Designing a minibinder against a Thiocapsa helix-turn-helix domain protein

A leucine sits in a loop of the target, with a glycine before it and two arginines after it, so that a greasy side chain lies right beside a patch of positive charge. The target is a helix-turn-helix domain protein from Thiocapsa, and the binder is a helical miniprotein of 80 residues. Nothing here is made or measured in a laboratory: all structures and binding outcomes are computed.

Target sequence: MNRELSRSEQIGQRLTSTRIRNGWSIEELALHTNGTISKSRISNFEAGLRRPDIEIAEILATTFGDVSAAWLLKLEKSPDSSAQRPKDEPTKIAGQGSVRGFL

Starting binder sequence: MSEEERELAENALDDIMDDLGDMLDIVAKAPPSLARRLLRPVIIIFRNRVRAFARKYPSYREEAFRKANIAIERFIAENQ

Here is the predicted structure of the unmutated complex.
């Protein structure tokens, strides 16, 4: 049996990793959601005991600001899923010559 | 076990765990004396659901009981 991680546990690990990257405790993340998601619920999501539904994932993604709800739910491989191609990739973007993104 | 059967089992267990979480959330919102009286019926209901799941997916039996027990234990610890 492969006990490494179930899908629900993998979702939880993405949540944990993102929270830790933001420098937040579970309690601080709950506070950043304005209490919409209790620390108890976040703990259970991170442990893989519950899955966040789409509404919860959207709240979390908005709170983090740098990941999508789809990525948190393991529906995408890339955490920044809005199809934004990095302009910093030097050789593969030769066809796109200018950076006008601040508008 | 095929990948398809594994996915069915994992989804079924996730559904049980989500339902358990939803029920425990309801109990947590009840007045404390009522909440303490509701917990045993919740445990009995979900023990039976986990048993039925384990009959259908025997290789998941230990995981299912472990996850359900941990969720209940955490609920008790957080609401005392």
């Amino acid at each position: 049996m492969n006990r490494e991680l179930s899908r629900s546990e993998q979702i939880g690990q993405r949540l944990t990793s993102t929270r830790i990257r933001n420098g937040w405790s579970i309690e601080e993340l709950a506070l950043h959601t304005n209490g919409t998601i209790s620390k108890s619920r976040i703990s259970n999501f991170e442990a893989g005991l519950r899955r966040p539904d789409i509404e919860i994932a959207e709240i979390l993604a908005t709170t983090f600001g740098d990941v999508s709800a789809a990525w948190l739910l393991k529906l995408e491989k890339s955490p920044d899923s809005s199809a934004q191609r990095p302009k910093d990739e030097p050789t593969k973007i030769a066809g796109q010559g200018s950076v006008r993104g601040f508008l | 076990m095929s990948e398809e059967e594994r996915e069915l089992a994992e989804n079924a267990l996730d559904d049980i765990m989500d339902d358990l979480g939803d029920m425990l959330d309801i109990v947590a919102k009840a007045p404390p004396s009522l909440a303490r009286r509701l917990l045993r019926p919740v445990i009995i209901i979900f023990r039976n659901r986990v048993r039925a799941f384990a009959r259908k997916y025997p290789s998941y039996r230990e995981e299912a009981f472990r996850k359900a027990n941990i969720a209940i234990e955490r609920f008790i610890a957080e609401n005392q």

The leucine is target L49, and the arginines are target R50 and R51. In the starting model, binder helix 1 offers D15 and D18 to target R51, and D22 and D25 to target R50, while binder D14 hydrogen-bonds to target S8. Binder helix 3 reaches target E9, S40, S43 and N44, and both helices touch the leucine. Each design alters the working design, the best so far, which at first is the starting binder. All changes are to the binder.

1. What does I70->E do in helix 3? Predicted binding is much weaker. The isoleucine only grazes target L49, and with glutamate in its place the binder can no longer be positioned reliably on the target. A plausible reading is that a charged group is unwelcome beside the leucine, where it would lose contact with water and find no partner. The isoleucine stays.

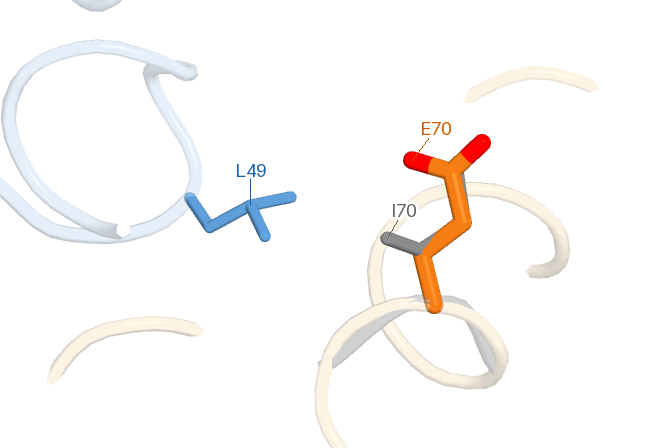
I70->E near target L49, with the variant laid onto the earlier pose; in the close-ups the old side chain is gray, the new one orange and target residues blue. The close-ups each come from a single predicted structure, whose polar contacts are dashed; only those that persist from model to model count as bonds in the text.

2. How does the binder fare with D22->N/S59->A/E63->R/E78->V? It is expected to be a much weaker binder. In the working design, binder D22 forms a salt bridge with target R50, E78 hydrogen-bonds to target S40, E63 lies near the similarly charged target E9, and S59 has no lasting contact. Arginine at 63 might relieve a repulsion, but asparagine gives up the charge at 22 and valine has no polar group for the serine. No dependable binding arrangement emerges, the blame cannot be divided, and all four changes are dropped.

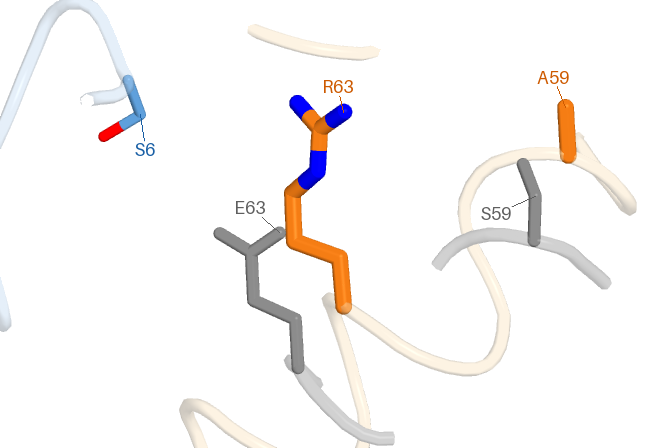
E63->R and S59->A, shown with target S6.

3. What comes of N11->Q/D22->Q/R66->Q/E78->H? Predicted binding is far weaker, and the model does not settle on a placement. Binder N11 and R66 make no regular contact with the target, whereas D22 pairs with target R50 and E78 with target S40. Glutamine and histidine can still form hydrogen bonds, but neither is acidic. Losing those negative charges may be the cause, though this group of changes cannot prove it. The working design is unchanged.

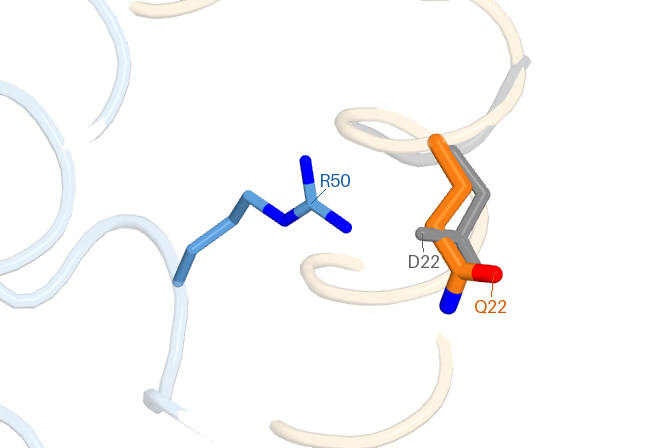
D22->Q beside target R50, with the variant laid onto the earlier pose.

4. Where does D14->K/G21->D/E63->Q/R74->A lead? The result is expected to be a far weaker binder, with no trustworthy placement. Binder R74 hydrogen-bonds to target S43 and N44 and lies against L49, a reach that alanine lacks. Lysine at 14 puts a positive charge where aspartate bonds to target S8 and touches the positive R51. Aspartate at 21 adds bulk and charge where the glycine backbone bonds to target R50, and glutamine at 63 removes the charge near target E9. Several of these could do harm, and none is kept.

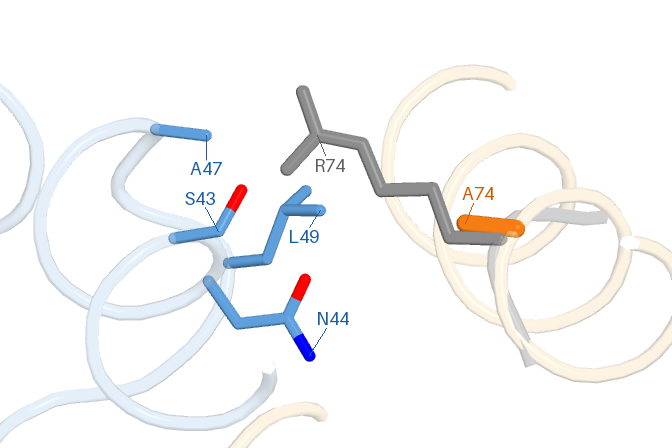
R74->A with target S43, N44, A47 and L49, the variant laid onto the earlier pose.

5. What happens with M1->Q/N11->R/P31->G/Y60->F? Predicted binding is much weaker, and the binder's position becomes uncertain. None of the four original residues is in regular contact with the target, so the contacts do not explain this result. Glycine in place of proline could loosen a binder loop, and arginine at 11 could be repelled by target R51, but both ideas are guesses. The set is discarded.

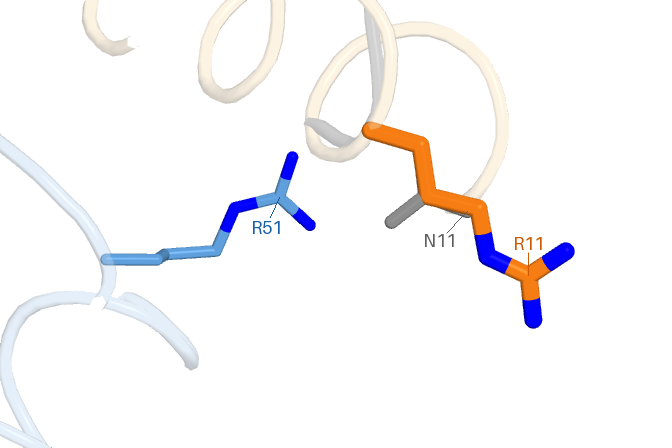
N11->R and target R51, with the variant laid onto the earlier pose.

6. What is the effect of D14->N in helix 1? This design is expected to be a much weaker binder. The aspartate hydrogen-bonds to target S8 and rests against R51, and with asparagine the model finds no reliable way to dock the binder. The two side chains are nearly the same size, but asparagine is neutral and swaps an accepting oxygen for a donating amide nitrogen. This suggests that the site needs the carboxylate itself, and D14 remains.

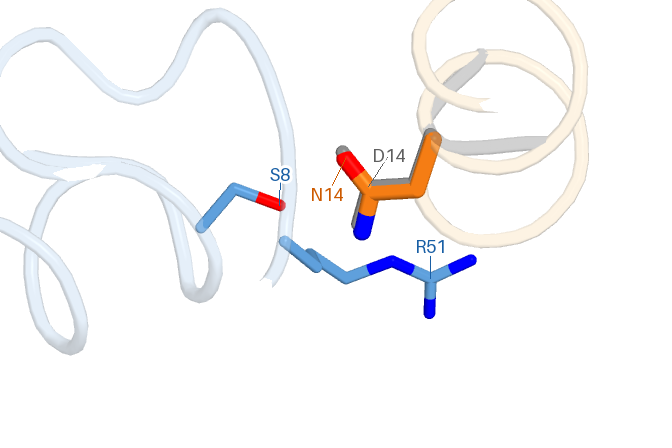
D14->N with target S8 and R51, the variant laid onto the earlier pose.

7. How does G21->W play out in helix 1? Predicted binding is stronger. Glycine offers only a backbone hydrogen bond to target R50, while tryptophan lies against target N44, L49 and R50 and hydrogen-bonds to the L49 backbone. The binder moves a little, and its K67 gains a hydrogen bond to target S6. In exchange, binder M17 leaves target L49, D18 loses its bond to the R51 backbone, and D22 loses its salt bridge with R50. The broad ring probably repays these losses by covering surface that glycine cannot reach. W21 enters the working design.

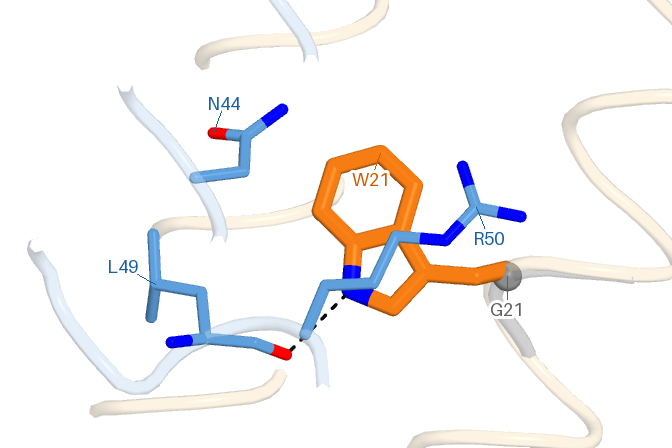
G21->W with target N44, L49 and R50, the old binder laid onto the new pose.

8. What follows from E10->N, earlier in the same helix? The design is expected to be a stronger binder. Glutamate and asparagine both rest against target S6, so the differences lie elsewhere. As the binder resettles, its D14 gains hydrogen bonds to target S6 and the S8 backbone and sits closer against S8. D14 gives up a salt bridge it had acquired with target R51, while binder W21 loses its side-on contact with L49 and K67 its bond to S6. Removing a negative charge near target E4 may help D14 reach its new position. N10 is carried forward.

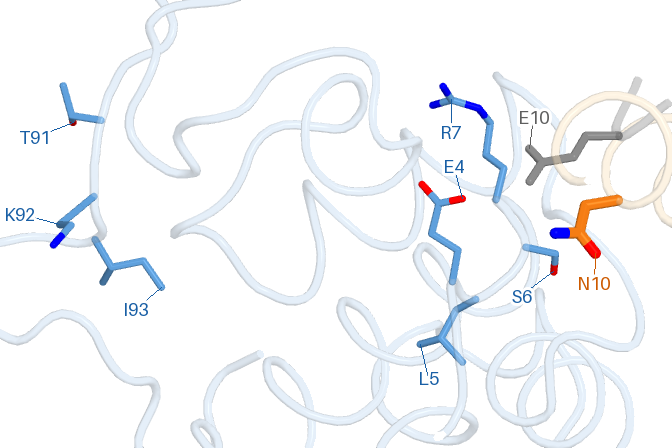
E10->N with target E4, L5, S6 and R7 among the residues drawn.

9. What does E3->N/D18->W/E63->V/E78->Y bring? Predicted binding is far weaker, with no credible docking. Binder E3 and E63 sit near target E4 and E9 respectively, so neutral replacements look harmless. Binder D18, however, holds target R51 by both a salt bridge and a bond to its backbone, and tryptophan cannot copy the charge pairing. Tyrosine also adds bulk where E78 meets target S40. The change at 18 is a natural suspect, but it is not tested alone, and the working design stands.

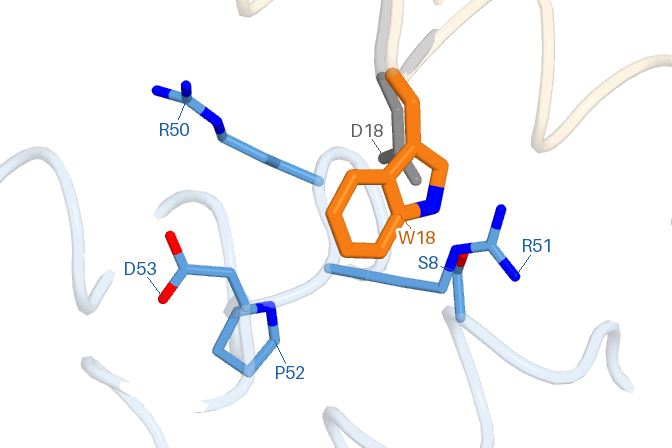
D18->W with target S8, R50, R51, P52 and D53, the variant laid onto the earlier pose.

10. What difference does N10->T make? Predicted binding is about the same. Threonine touches target S6 just as asparagine does, and binder R6 picks up a contact with target E4. Both residues at 10 are small, polar and neutral, which fits the idea that shedding glutamate's charge or length matters more than the exact replacement. The working design keeps N10.

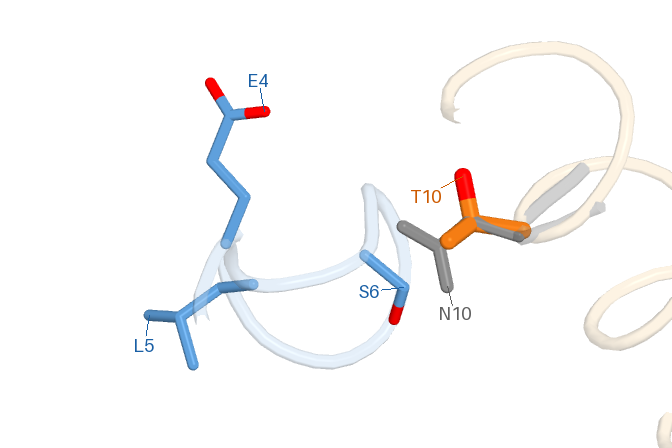
N10->T with target E4, L5 and S6.

11. How does D14->N fare now that W21 and N10 are present? Predicted binding is again much weaker, and the placement is unreliable. The aspartate now hydrogen-bonds to target S6 and S8, including the S8 backbone, and touches R51. These serines lie where a target helix begins, and the free backbone NH groups at the start of a helix generally suit a negative charge. That may be why the neutral amide falls short in both settings. D14 is retained.

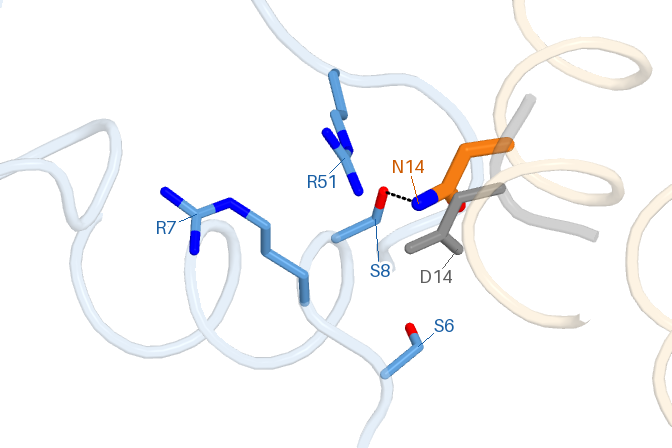
D14->N with target S6, R7, S8 and R51.

12. What is the outcome of R6->E/W21->S/K29->R/L38->I? The design is expected to be a weaker binder. Binder positions 6, 29 and 38 have no lasting target contact before or after. Position 21 trades the tryptophan's hold on target N44, R50 and the L49 backbone for a serine touching target S40, and the binder adopts a different pose. Losing the ring is the likeliest cause, given its advantage over glycine, though the other changes may contribute. None is adopted.

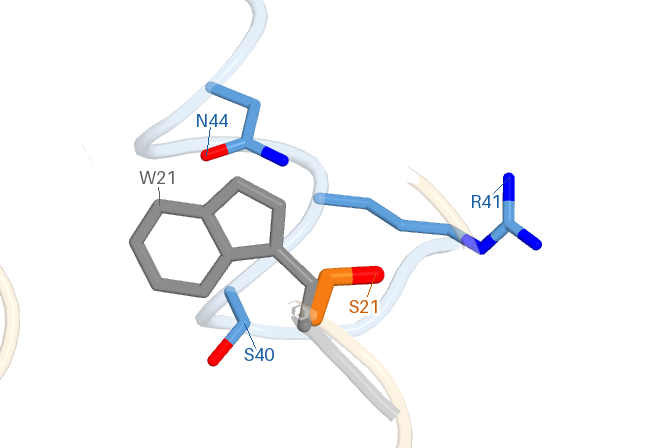
W21->S with target S40, R41 and N44, the old binder laid onto the new pose.

13. What does E78->V do on its own, near the end of helix 3? Predicted binding is much weaker. Glutamate lies against target S40, whereas the shorter valine hardly reaches it and the binder slips from its earlier position. The site seems to favor a long side chain with an acidic tip, able to accept a hydrogen bond from the serine as it does in the starting model. The earlier designs with valine, histidine or tyrosine here are consistent with that view. E78 stays.

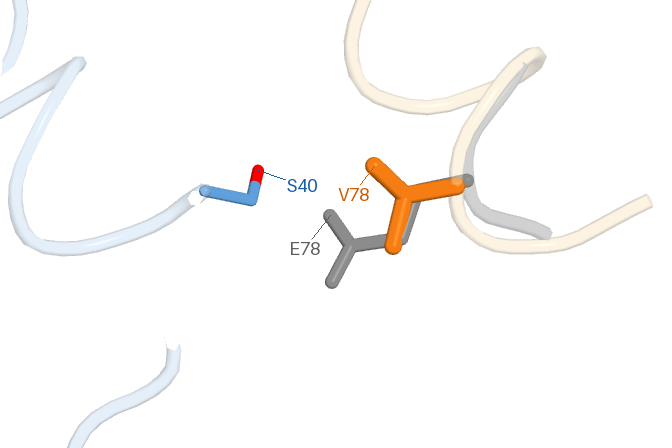
E78->V beside target S40, with the old binder laid onto the new pose.

14. How does the binder respond to E3->R/D14->V/M17->F/E78->N? It is expected to be a far weaker binder, and its position cannot be pinned down. Arginine at 3 could attract target E4, which the glutamate faces with the same charge. But valine removes the hydrogen bonds of D14 to target S6 and S8, phenylalanine puts a rigid ring where the flexible M17 meets target L49, and asparagine shortens the reach from 78 to target S40. Positions 14 and 78 have each proved sensitive alone, so this design says little about the other two. All four changes are set aside.

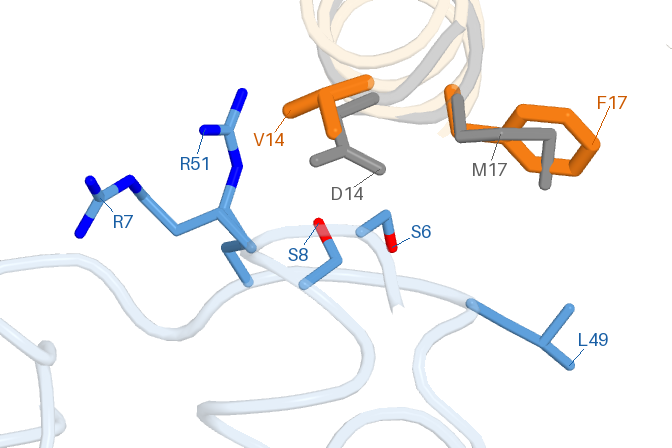
D14->V and M17->F with target S6, R7, S8, L49 and R51, the variant laid onto the earlier pose.

15. What results from A12->E/D19->A/I45->L/E63->H? Predicted binding is stronger. Binder positions 12, 19 and 45 stay out of regular contact with the target. At 63, a glutamate near the negative target E9 gives way to a histidine that rests against target R3 and hydrogen-bonds to it. The binder adjusts: its Y60 also meets R3, N10 bonds to the target E4 backbone and K67 to the target G48 backbone, while D14 parts from R51. Histidine is the most visible contributor, but it is not isolated, and designs with arginine, glutamine or valine at 63 fared poorly amid other changes. All four changes join the working design.

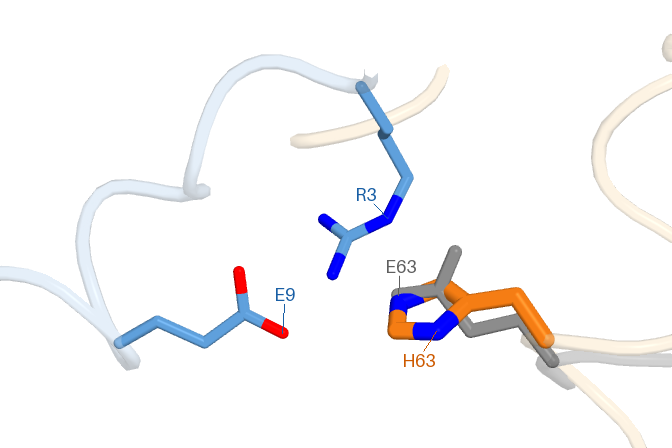
E63->H with target R3 and E9.

16. What happens with K29->S in helix 1? The design is expected to be a weaker binder. Neither lysine nor serine has a regular target contact, yet the binder shifts and loses two interactions that had returned in the working design: the salt bridge from its D22 to target R50 and the hydrogen bond from its E78 to target S40. The effect appears indirect, perhaps because serine supports a helix less well than lysine. K29 is kept.

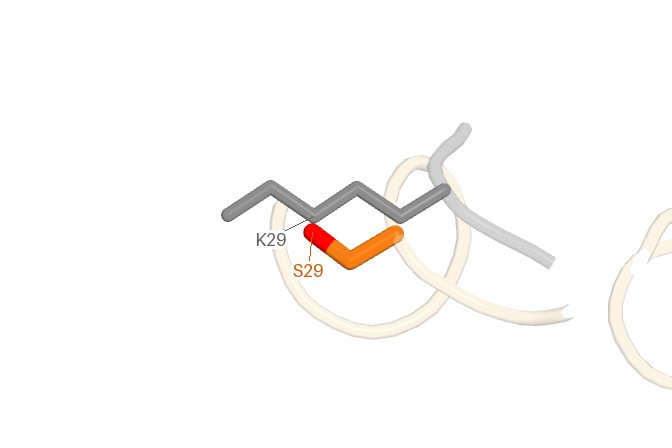
K29->S, with no target residue close enough to be drawn.

The best design overall is design 15, which carries E10->N/A12->E/D19->A/G21->W/I45->L/E63->H relative to the start. Its predicted binding is much stronger than that of the starting binder, and its interface is modelled with confidence.

Final binder sequence: MSEEERELANNELDDIMDALWDMLDIVAKAPPSLARRLLRPVIILFRNRVRAFARKYPSYREHAFRKANIAIERFIAENQ

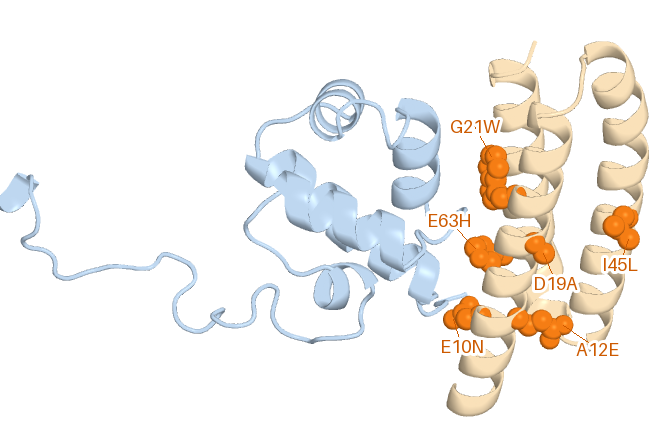
The whole final complex, with the target pale blue, the binder pale orange and the side chains that differ from the start as orange spheres.

What does this target want from a binder? Around target L49, the predictions favor nonpolar cover from binder M17 and I70, with the long side chains of K67 and R74 alongside. They favor a large aromatic residue at binder position 21, where tryptophan lies against target N44 and R50 and bonds to the L49 backbone. The target's loop arginines are met by binder aspartates, D15 and D18 for R51 and D22 and D25 for R50, although none of these is changed alone.

At the edges of the site, the predictions favor aspartate at binder position 14 for target S6, R7 and S8, glutamate at 78 for target S40, and a small neutral polar residue at 10. Binder R74 bonds to target S43 and N44, K67 pairs with target E9, and H63 and Y60 extend the interface to target R3, though the evidence for these positions is less direct. The predictions argue against neutralizing D14, putting valine at 78, placing an acid at 70 or shrinking W21. They also caution against treating residues outside the interface, such as binder K29, as free to change.